# Minibinder variants against a bacterial GAF domain-containing protein

Target sequence: MIDEQSLSFRRIPLYERLYTQLDELISLKSPNLIAGMATMAALLHAKLSHHFWTGFYFVAGEDELHVGPYQGSVACQILKGRGVCLACVRTGEPVIVPDVEAFPGHIACDSRSKSEIVIPLKKNGKVVAVLDIDSDKLAQFDAGDAEHLQKIVNLLIPLIESFPG

Starting binder: MSEEDKILDRFFKLAAEALKGEKRLSIEYTPDGSIIYDIEGYTAIFRWKNGKLTYELKGKKSNKELKKKLDKLVKEMNQ

Predicted starting complex, target first:
């Protein structure tokens, strides 16, 4: 249930416009998963104004993620053993962290990060990649953001079938 | 990896299996260490108190099957 006074409620018109734009760019024009991810990261990063990092990590093993297309400062190249992104892989669900300092095992690739949301991209029920968004402000994401971001991330699903692996 | 990291990772893995058939929407890890699962029609709130996991399930209707899954998860975690 979304609080109508929340940041995510106020972002609904923006998410709807982003969905429409990304659907056109990705569903009709992106030649592969990498291109779709890069396009998505660029547009989300340019249009959502509360974060300094927007990017993907690919699942590279049970406890390991490798950086994919992203926008923002240079990121950790490998995430291993712990962290919010791996929690998303393990649960198969969006993970919302209002305060990263409170999350056990948080990997601080950039000390500016204060809140984080991670959205899974799934192939046949298995997480193949995650979208990770970091903000330098506390509590910038909630369940409403997760709902809308998941719809956007799901635009990439048809491109997964062309991706080896 | 700290003991808290291992417990949390184990929780997430067991919870994913326990809730496999549910329409899970999101998970929030709150600053006080509680974990909130937004499940379609329900909110499950997990807390650690004195080293033991407990939960509260909120929703407009009772759901005996979901309660059974959550009871099993909590029992497994507290062993």
């Amino acid at each position: 249930m979304i609080d109508e006074q929340s940041l995510s409620f106020r972002r609904i018109p923006l998410y709807e416009r982003l969905y429409t734009q990304l659907d056109e760019l990705i569903s009709l024009k992106s030649p592969n998963l990498i291109a779709g991810m890069a396009t998505m990261a660029a547009l989300l990063h340019a249009k959502l104004s509360h974060h300094f990092w927007t990017g993907f990590y690919f699942v590279a093993g049970e406890d390991e993620l490798h950086v994919g297309p992203y926008q923002g400062s240079v990121a950790c190249q490998i995430l291993k053993g712990r962290g919010v992104c791996l929690a998303c892989v393990r649960t198969g669900e969006p993970v919302i962290v209002p305060d990263v300092e409170a999350f056990p095992g948080h990997i601080a690739c950039d000390s500016r990060s204060k809140s984080e949301i991670v959205i899974p991209l799934k192939k046949n029920g298995k997480v193949v990649a995650v979208l990770d968004i970091d903000s330098d402000k506390l509590a910038q994401f909630d369940a409403g953001d997760a709902e809308h971001l998941q719809k956007i991330v799901n635009l990439l699903i048809p491109l997964i079938e062309s991706f080896p692996g | 990896m700290s003991e808290e990291d291992k417990i949390l990772d184990r929780f997430f893995k067991l919870a994913a299996e326990a809730l496999k058939g549910e329409k899970r929407l999101s998970i929030e890890y709150t600053p006080d260490g509680s974990i909130i699962y937004d499940i379609e029609g329900y909110t499950a709130i997990f807390r650690w108190k004195n080293g033991k996991l407990t939960y509260e399930l909120k929703g407009k209707k009772s759901n005996k099957e979901l309660k059974k899954k959550l009871d099993k998860l909590v029992k497994e975690m507290n062993q």

All structures and binding outcomes here are predictions from modeled interfaces, not measurements.

## L25R

The first design put arginine in place of Leu25, which sat on the binder's first strand and only grazed target Glu93 and Pro94. Predicted binding was about the same, so the starting sequence remained the baseline. Arginine grazed the same residues without forming a salt bridge, which may be why its charge added little.

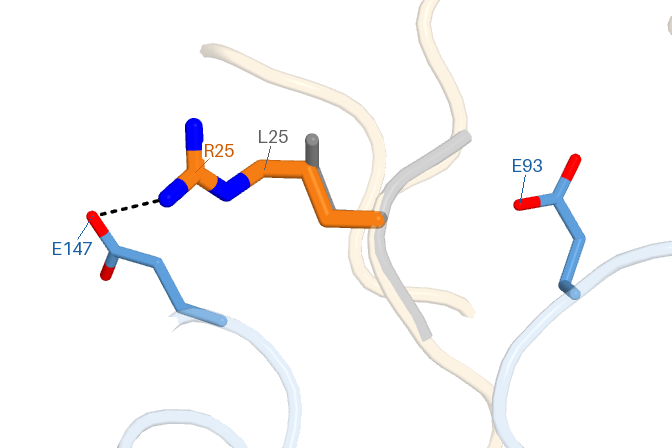
L25R, with the old side chain in gray, the new one in orange, and target Glu93 and Glu147 in blue. Throughout, dashed lines are the polar contacts of just the one model drawn; some don't hold up in repeat predictions, and the text doesn't count them.

## A16L

Ala16, on the binder's first helix, rested against target Thr91. Changing it to leucine gave a predicted loss. Leucine hardly reached Thr91, while binder Phe12 lost contact with target Ala87, and binder Lys13 with target Arg90. The extra bulk probably nudged the helix away from the surface.

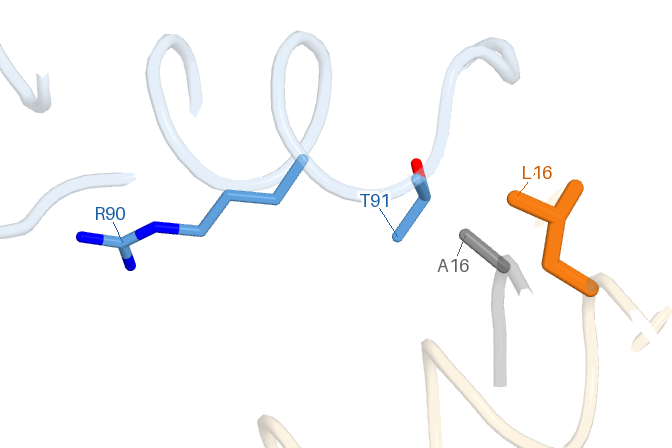
A16L beside target Arg90 and Thr91.

## D38S

On the binder's second strand, Asp38 made only glancing contact with target Ala143. Serine left predicted binding essentially unchanged and was not kept. Its contact was just as faint, suggesting that the negative charge contributed little.

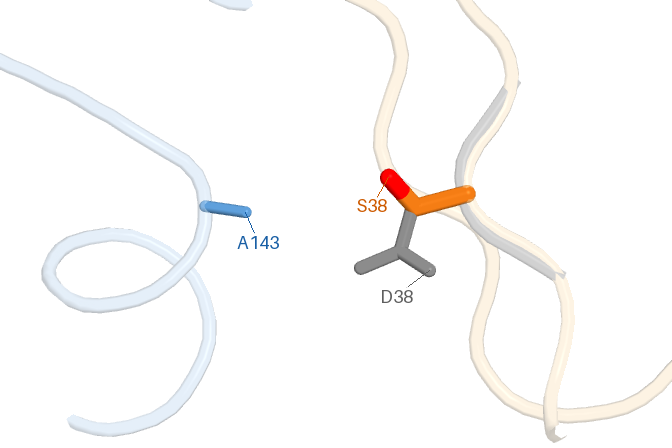
D38S with target Ala143.

## Y37L

Neighboring binder residue Tyr37, which brushed target Thr91, became leucine. Predicted binding was weaker. Leucine had no consistent partner on the target, although binder Phe12 picked up target Phe103. These contacts do not readily explain the loss; the aromatic ring may have supported the binder's own fold.

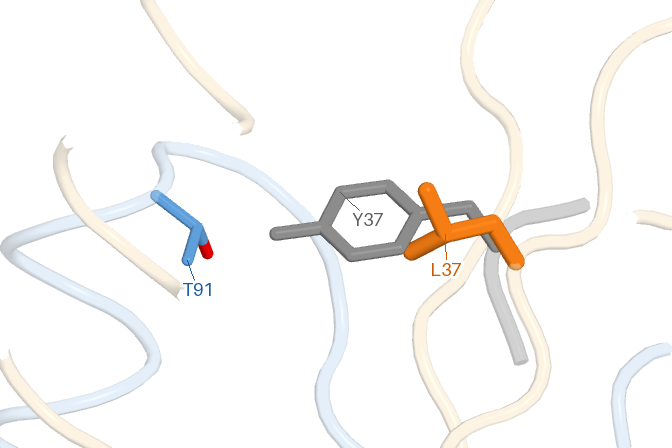
Y37L near target Thr91.

## I27V

Ile27, on the binder's first strand, lay against target Thr91 and Glu93 and made backbone hydrogen bonds with Pro94 and Ile96. Shortening it to valine produced a predicted gain and a new baseline.

Valine kept the hydrogen bonds and the Thr91 contact but let go of Glu93. Both side chains are beta-branched and suit a strand, which fits the preserved pairing, though the source of the gain was unclear.

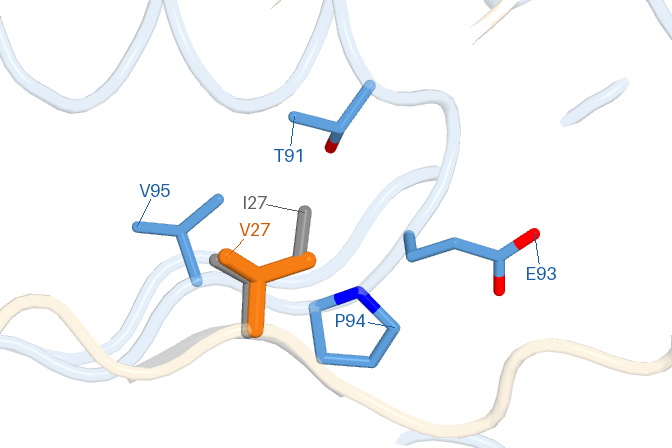
I27V alongside target Thr91, Glu93, Pro94 and Val95.

## R24N

Binder loop residue Arg24 hydrogen-bonded to the backbone of target Thr91 and lay against Glu93, forming a salt bridge. With asparagine there, predicted binding was far weaker, and the binder could not be placed reliably. A short, neutral amide may have been unable to replace what arginine provided in this baseline.

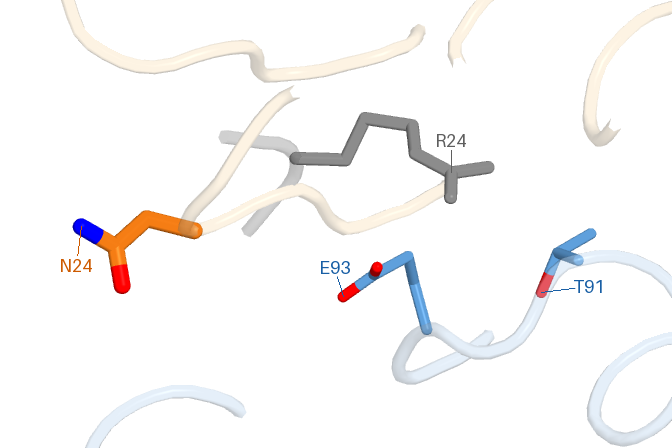
R24N overlaid on the earlier design's pose, with target Thr91 and Glu93.

## E28D

Glu28, on the binder's first strand, rested on target Ile96 and Pro98. Changing it to aspartate caused a large predicted loss and left no trustworthy model of the complex. Since the charge was preserved, the likelier causes were aspartate's shorter reach toward those nonpolar residues and its poorer fit in strands.

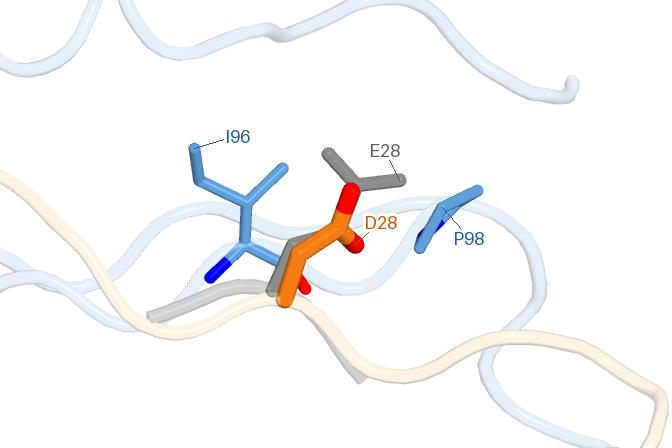
E28D next to target Ile96 and Pro98.

## R24E

This design swapped binder Arg24, the partner of target Thr91 and Glu93, for glutamate. Predicted binding fell far below the baseline. Glutamate still touched Glu93, but the hydrogen bond was gone and two negative charges now sat together, plausibly turning attraction into repulsion.

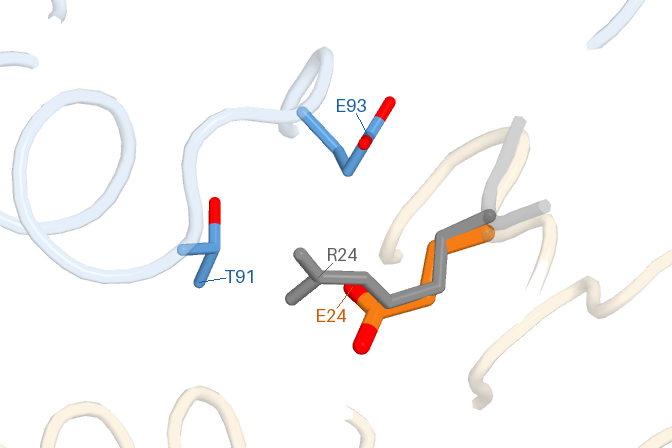
R24E with target Thr91 and Glu93.

## F12A

In the baseline, Phe12 on the binder's first helix covered target Ala87, Arg90 and Thr91. Trimming it to alanine made predicted binding much weaker. No dependable arrangement emerged, probably because a methyl group could not fill the space the ring had occupied against the target helix.

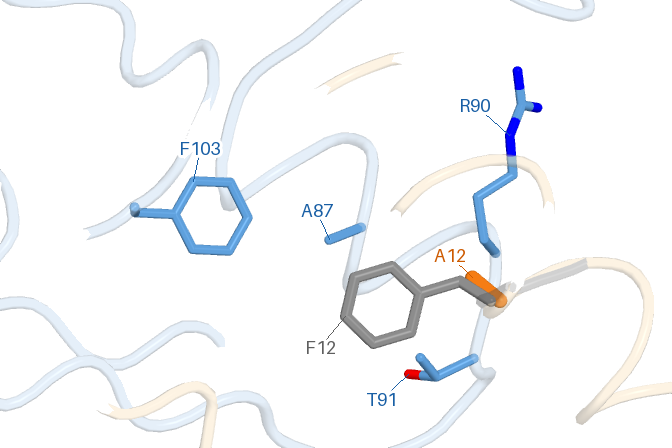
F12A superimposed on the earlier design's pose, with target Ala87, Arg90, Thr91 and Phe103.

## R24W

Tryptophan was next to replace binder Arg24 and its links to target Thr91 and Glu93. The result was a large predicted loss, with the binder's placement uncertain. The rigid, bulky ring could not form a salt bridge and may also have been hard to accommodate.

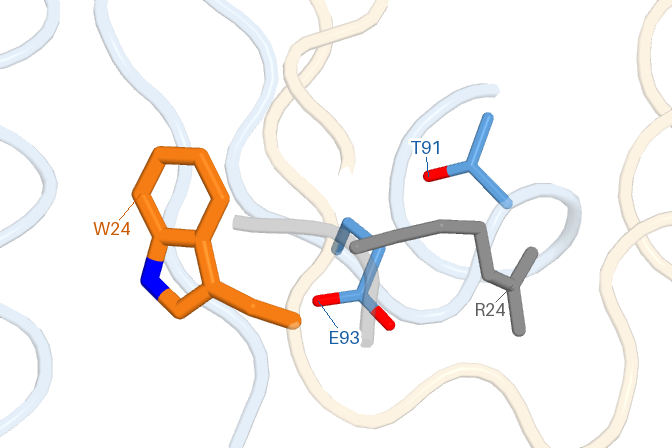
R24W laid onto the earlier design's pose, near target Thr91 and Glu93.

## K13W

Lys13, on the binder's first helix, leaned on target Arg90 despite their shared positive charge. Tryptophan here weakened predicted binding sharply, and no convincing complex resulted. Any relief from repulsion was apparently outweighed, perhaps because a flexible chain fitted beside Arg90 better than a broad ring.

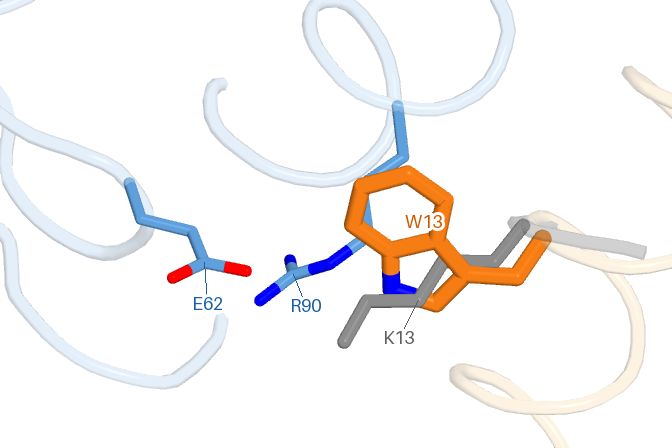
K13W with target Glu62 and Arg90.

## E4D + K13N

Two residues on the binder's first helix changed together: Glu4, which touched target Pro104, became aspartate, and Lys13, against target Arg90, became asparagine. The pair gave a predicted loss, and neither was kept.

Asp4 still touched Pro104, but Asn13 scarcely reached Arg90. That arginine gained packing with binder Asp9 and lost it with binder Phe12. Losing lysine's long chain may have mattered, though the two changes cannot be separated.

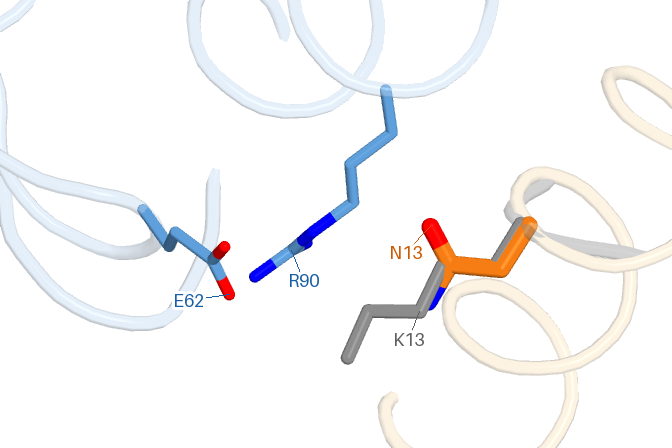
The K13N change near target Glu62 and Arg90.

## D5E

Asp5, on the binder's first helix, hydrogen-bonded to the backbone of target Gly105. Lengthening it to glutamate made predicted binding stronger, and D5E joined I27V in the baseline.

Glu5 traded the hydrogen bond for packing against target Pro104 and Gly105, and binder Ala16 regained its contact with target Thr91. The extra methylene may have let the helix settle more comfortably along the surface.

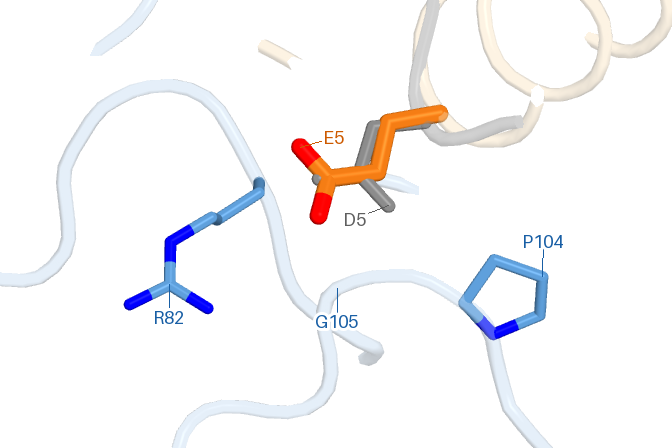
D5E with target Arg82, Pro104 and Gly105.

## R24V

In this baseline, binder Arg24 had no consistent contact with the target. Replacing it with valine brought a large predicted loss, and the binder could not be positioned with confidence. Lost contacts do not account for this; an effect on the loop's shape is one possibility.

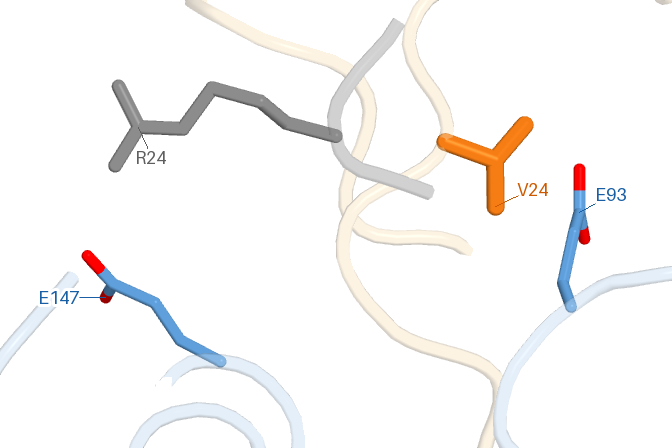
R24V overlaid on the earlier design's pose, with target Glu93 and Glu147.

## V27I + D38R

Binder Val27, which touched target Thr91 and paired with Pro94 and Ile96, returned to isoleucine, while binder Asp38, just within reach of target Ala143, became arginine. Predicted binding was stronger, and both changes entered the baseline.

Ile27 made the same contacts as valine, and Arg38 now rested against Ala143. Arginine's reach may have helped, but neither change was tested alone in this background.

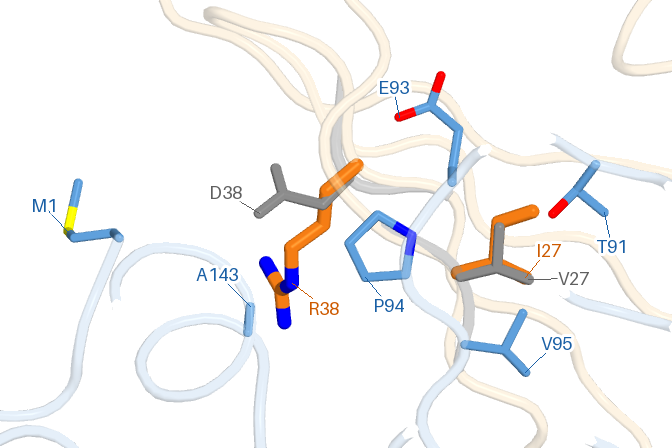
V27I + D38R with target Met1, Thr91, Glu93, Pro94, Val95 and Ala143.

## P31K

Pro31, in the loop after the binder's first strand, sat against target Pro98 and Asp99. Lysine made no real difference to predicted binding, so proline stayed. Lys31 formed a salt bridge with Asp99 but gave up Pro98, and the two effects may have canceled.

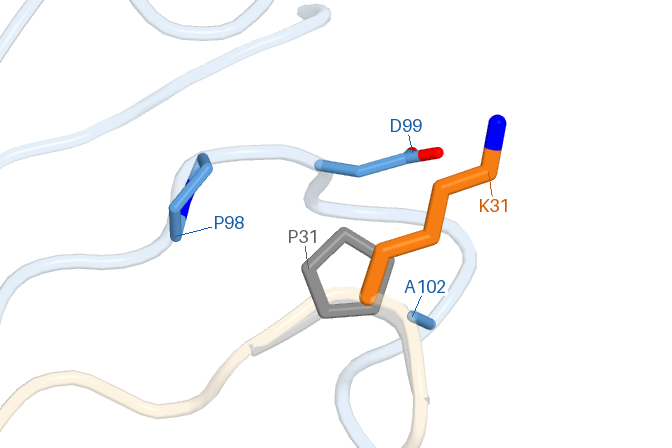
P31K beside target Pro98, Asp99 and Ala102.

## R38M

Binder Arg38, lying against target Ala143, was changed to methionine. Predicted binding held roughly level, and the baseline kept arginine. Methionine made no lasting target contact, suggesting that neither the Ala143 contact nor the positive charge counted for much.

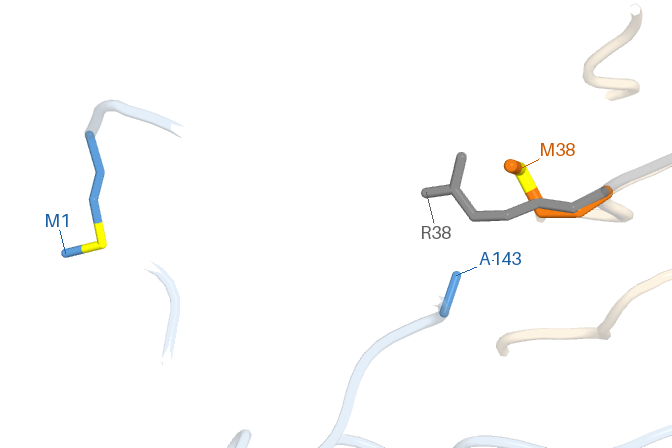
R38M with target Met1 and Ala143.

## R24V with Ile27 and Arg38 in place

Binder Arg24 was once more hydrogen-bonded to target Thr91 and salt-bridged to Glu93 when valine was tried again. This time it gave a predicted gain and became the baseline.

Val24 lost both polar links but still touched Glu93, and binder Ile27 gained contact with Glu93 too. The earlier R24V design differed only at positions 27 and 38, so the outcome depended on that background. Perhaps the larger Ile27 supplied packing that made the arginine dispensable.

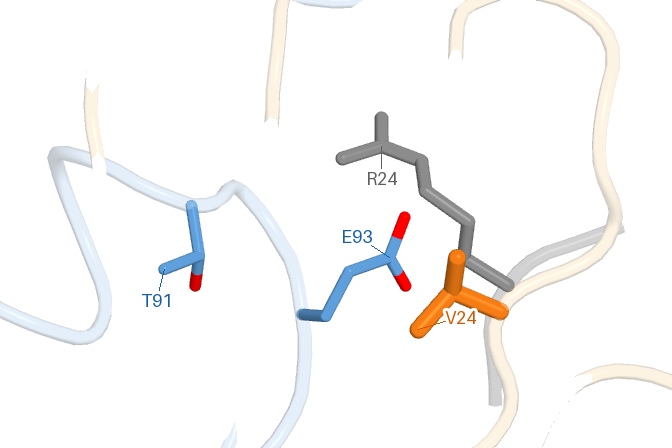
R24V next to target Thr91 and Glu93.

## What the predictions favor for this target

The best design carried D5E + R24V + D38R, and its predicted binding was far stronger than that of the start, with a confidently modeled interface.

Final binder: MSEEEKILDRFFKLAAEALKGEKVLSIEYTPDGSIIYRIEGYTAIFRWKNGKLTYELKGKKSNKELKKKLDKLVKEMNQ

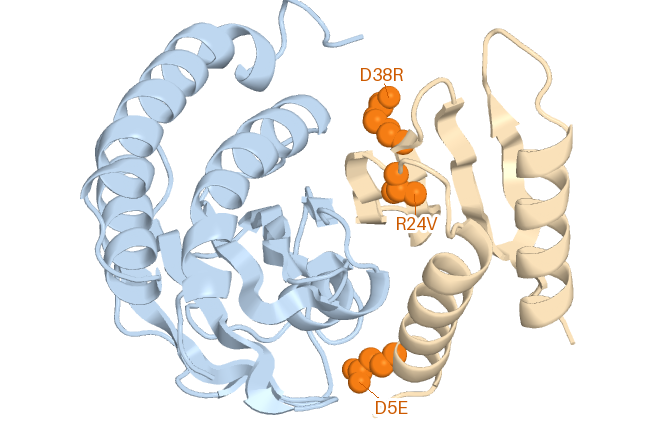
The final complex, with the target in pale blue, the binder in pale orange, and side chains that differ from the start as orange spheres.

The predictions favor a binder strand whose backbone pairs with target Pro94 and Ile96 through positions 27 and 29. Position 27 suited a beta-branched residue, position 28 preferred glutamate to aspartate, and Tyr29, never varied, lay on target Phe103 and Pro104.

On the binder's helix, they favor a large ring at Phe12 against target Ala87 and Thr91, a small residue at 16, and glutamate at 5 against target Pro104 and Gly105. Target Arg90 was met by the long, flexible Lys13 and a salt bridge from Asp9, while binder Glu4 and Leu8 added packing around target Pro104.

At binder position 24, arginine did best in designs with Val27 and Asp38, and valine did better with Ile27 and Arg38. Single changes at 25, 31 and 38 mattered little.

The predictions argue against bulk at 16, shrinking Phe12 or Glu28, tryptophan at 13, leucine at 37, and asparagine, tryptophan or a negative charge at 24 beside target Glu93.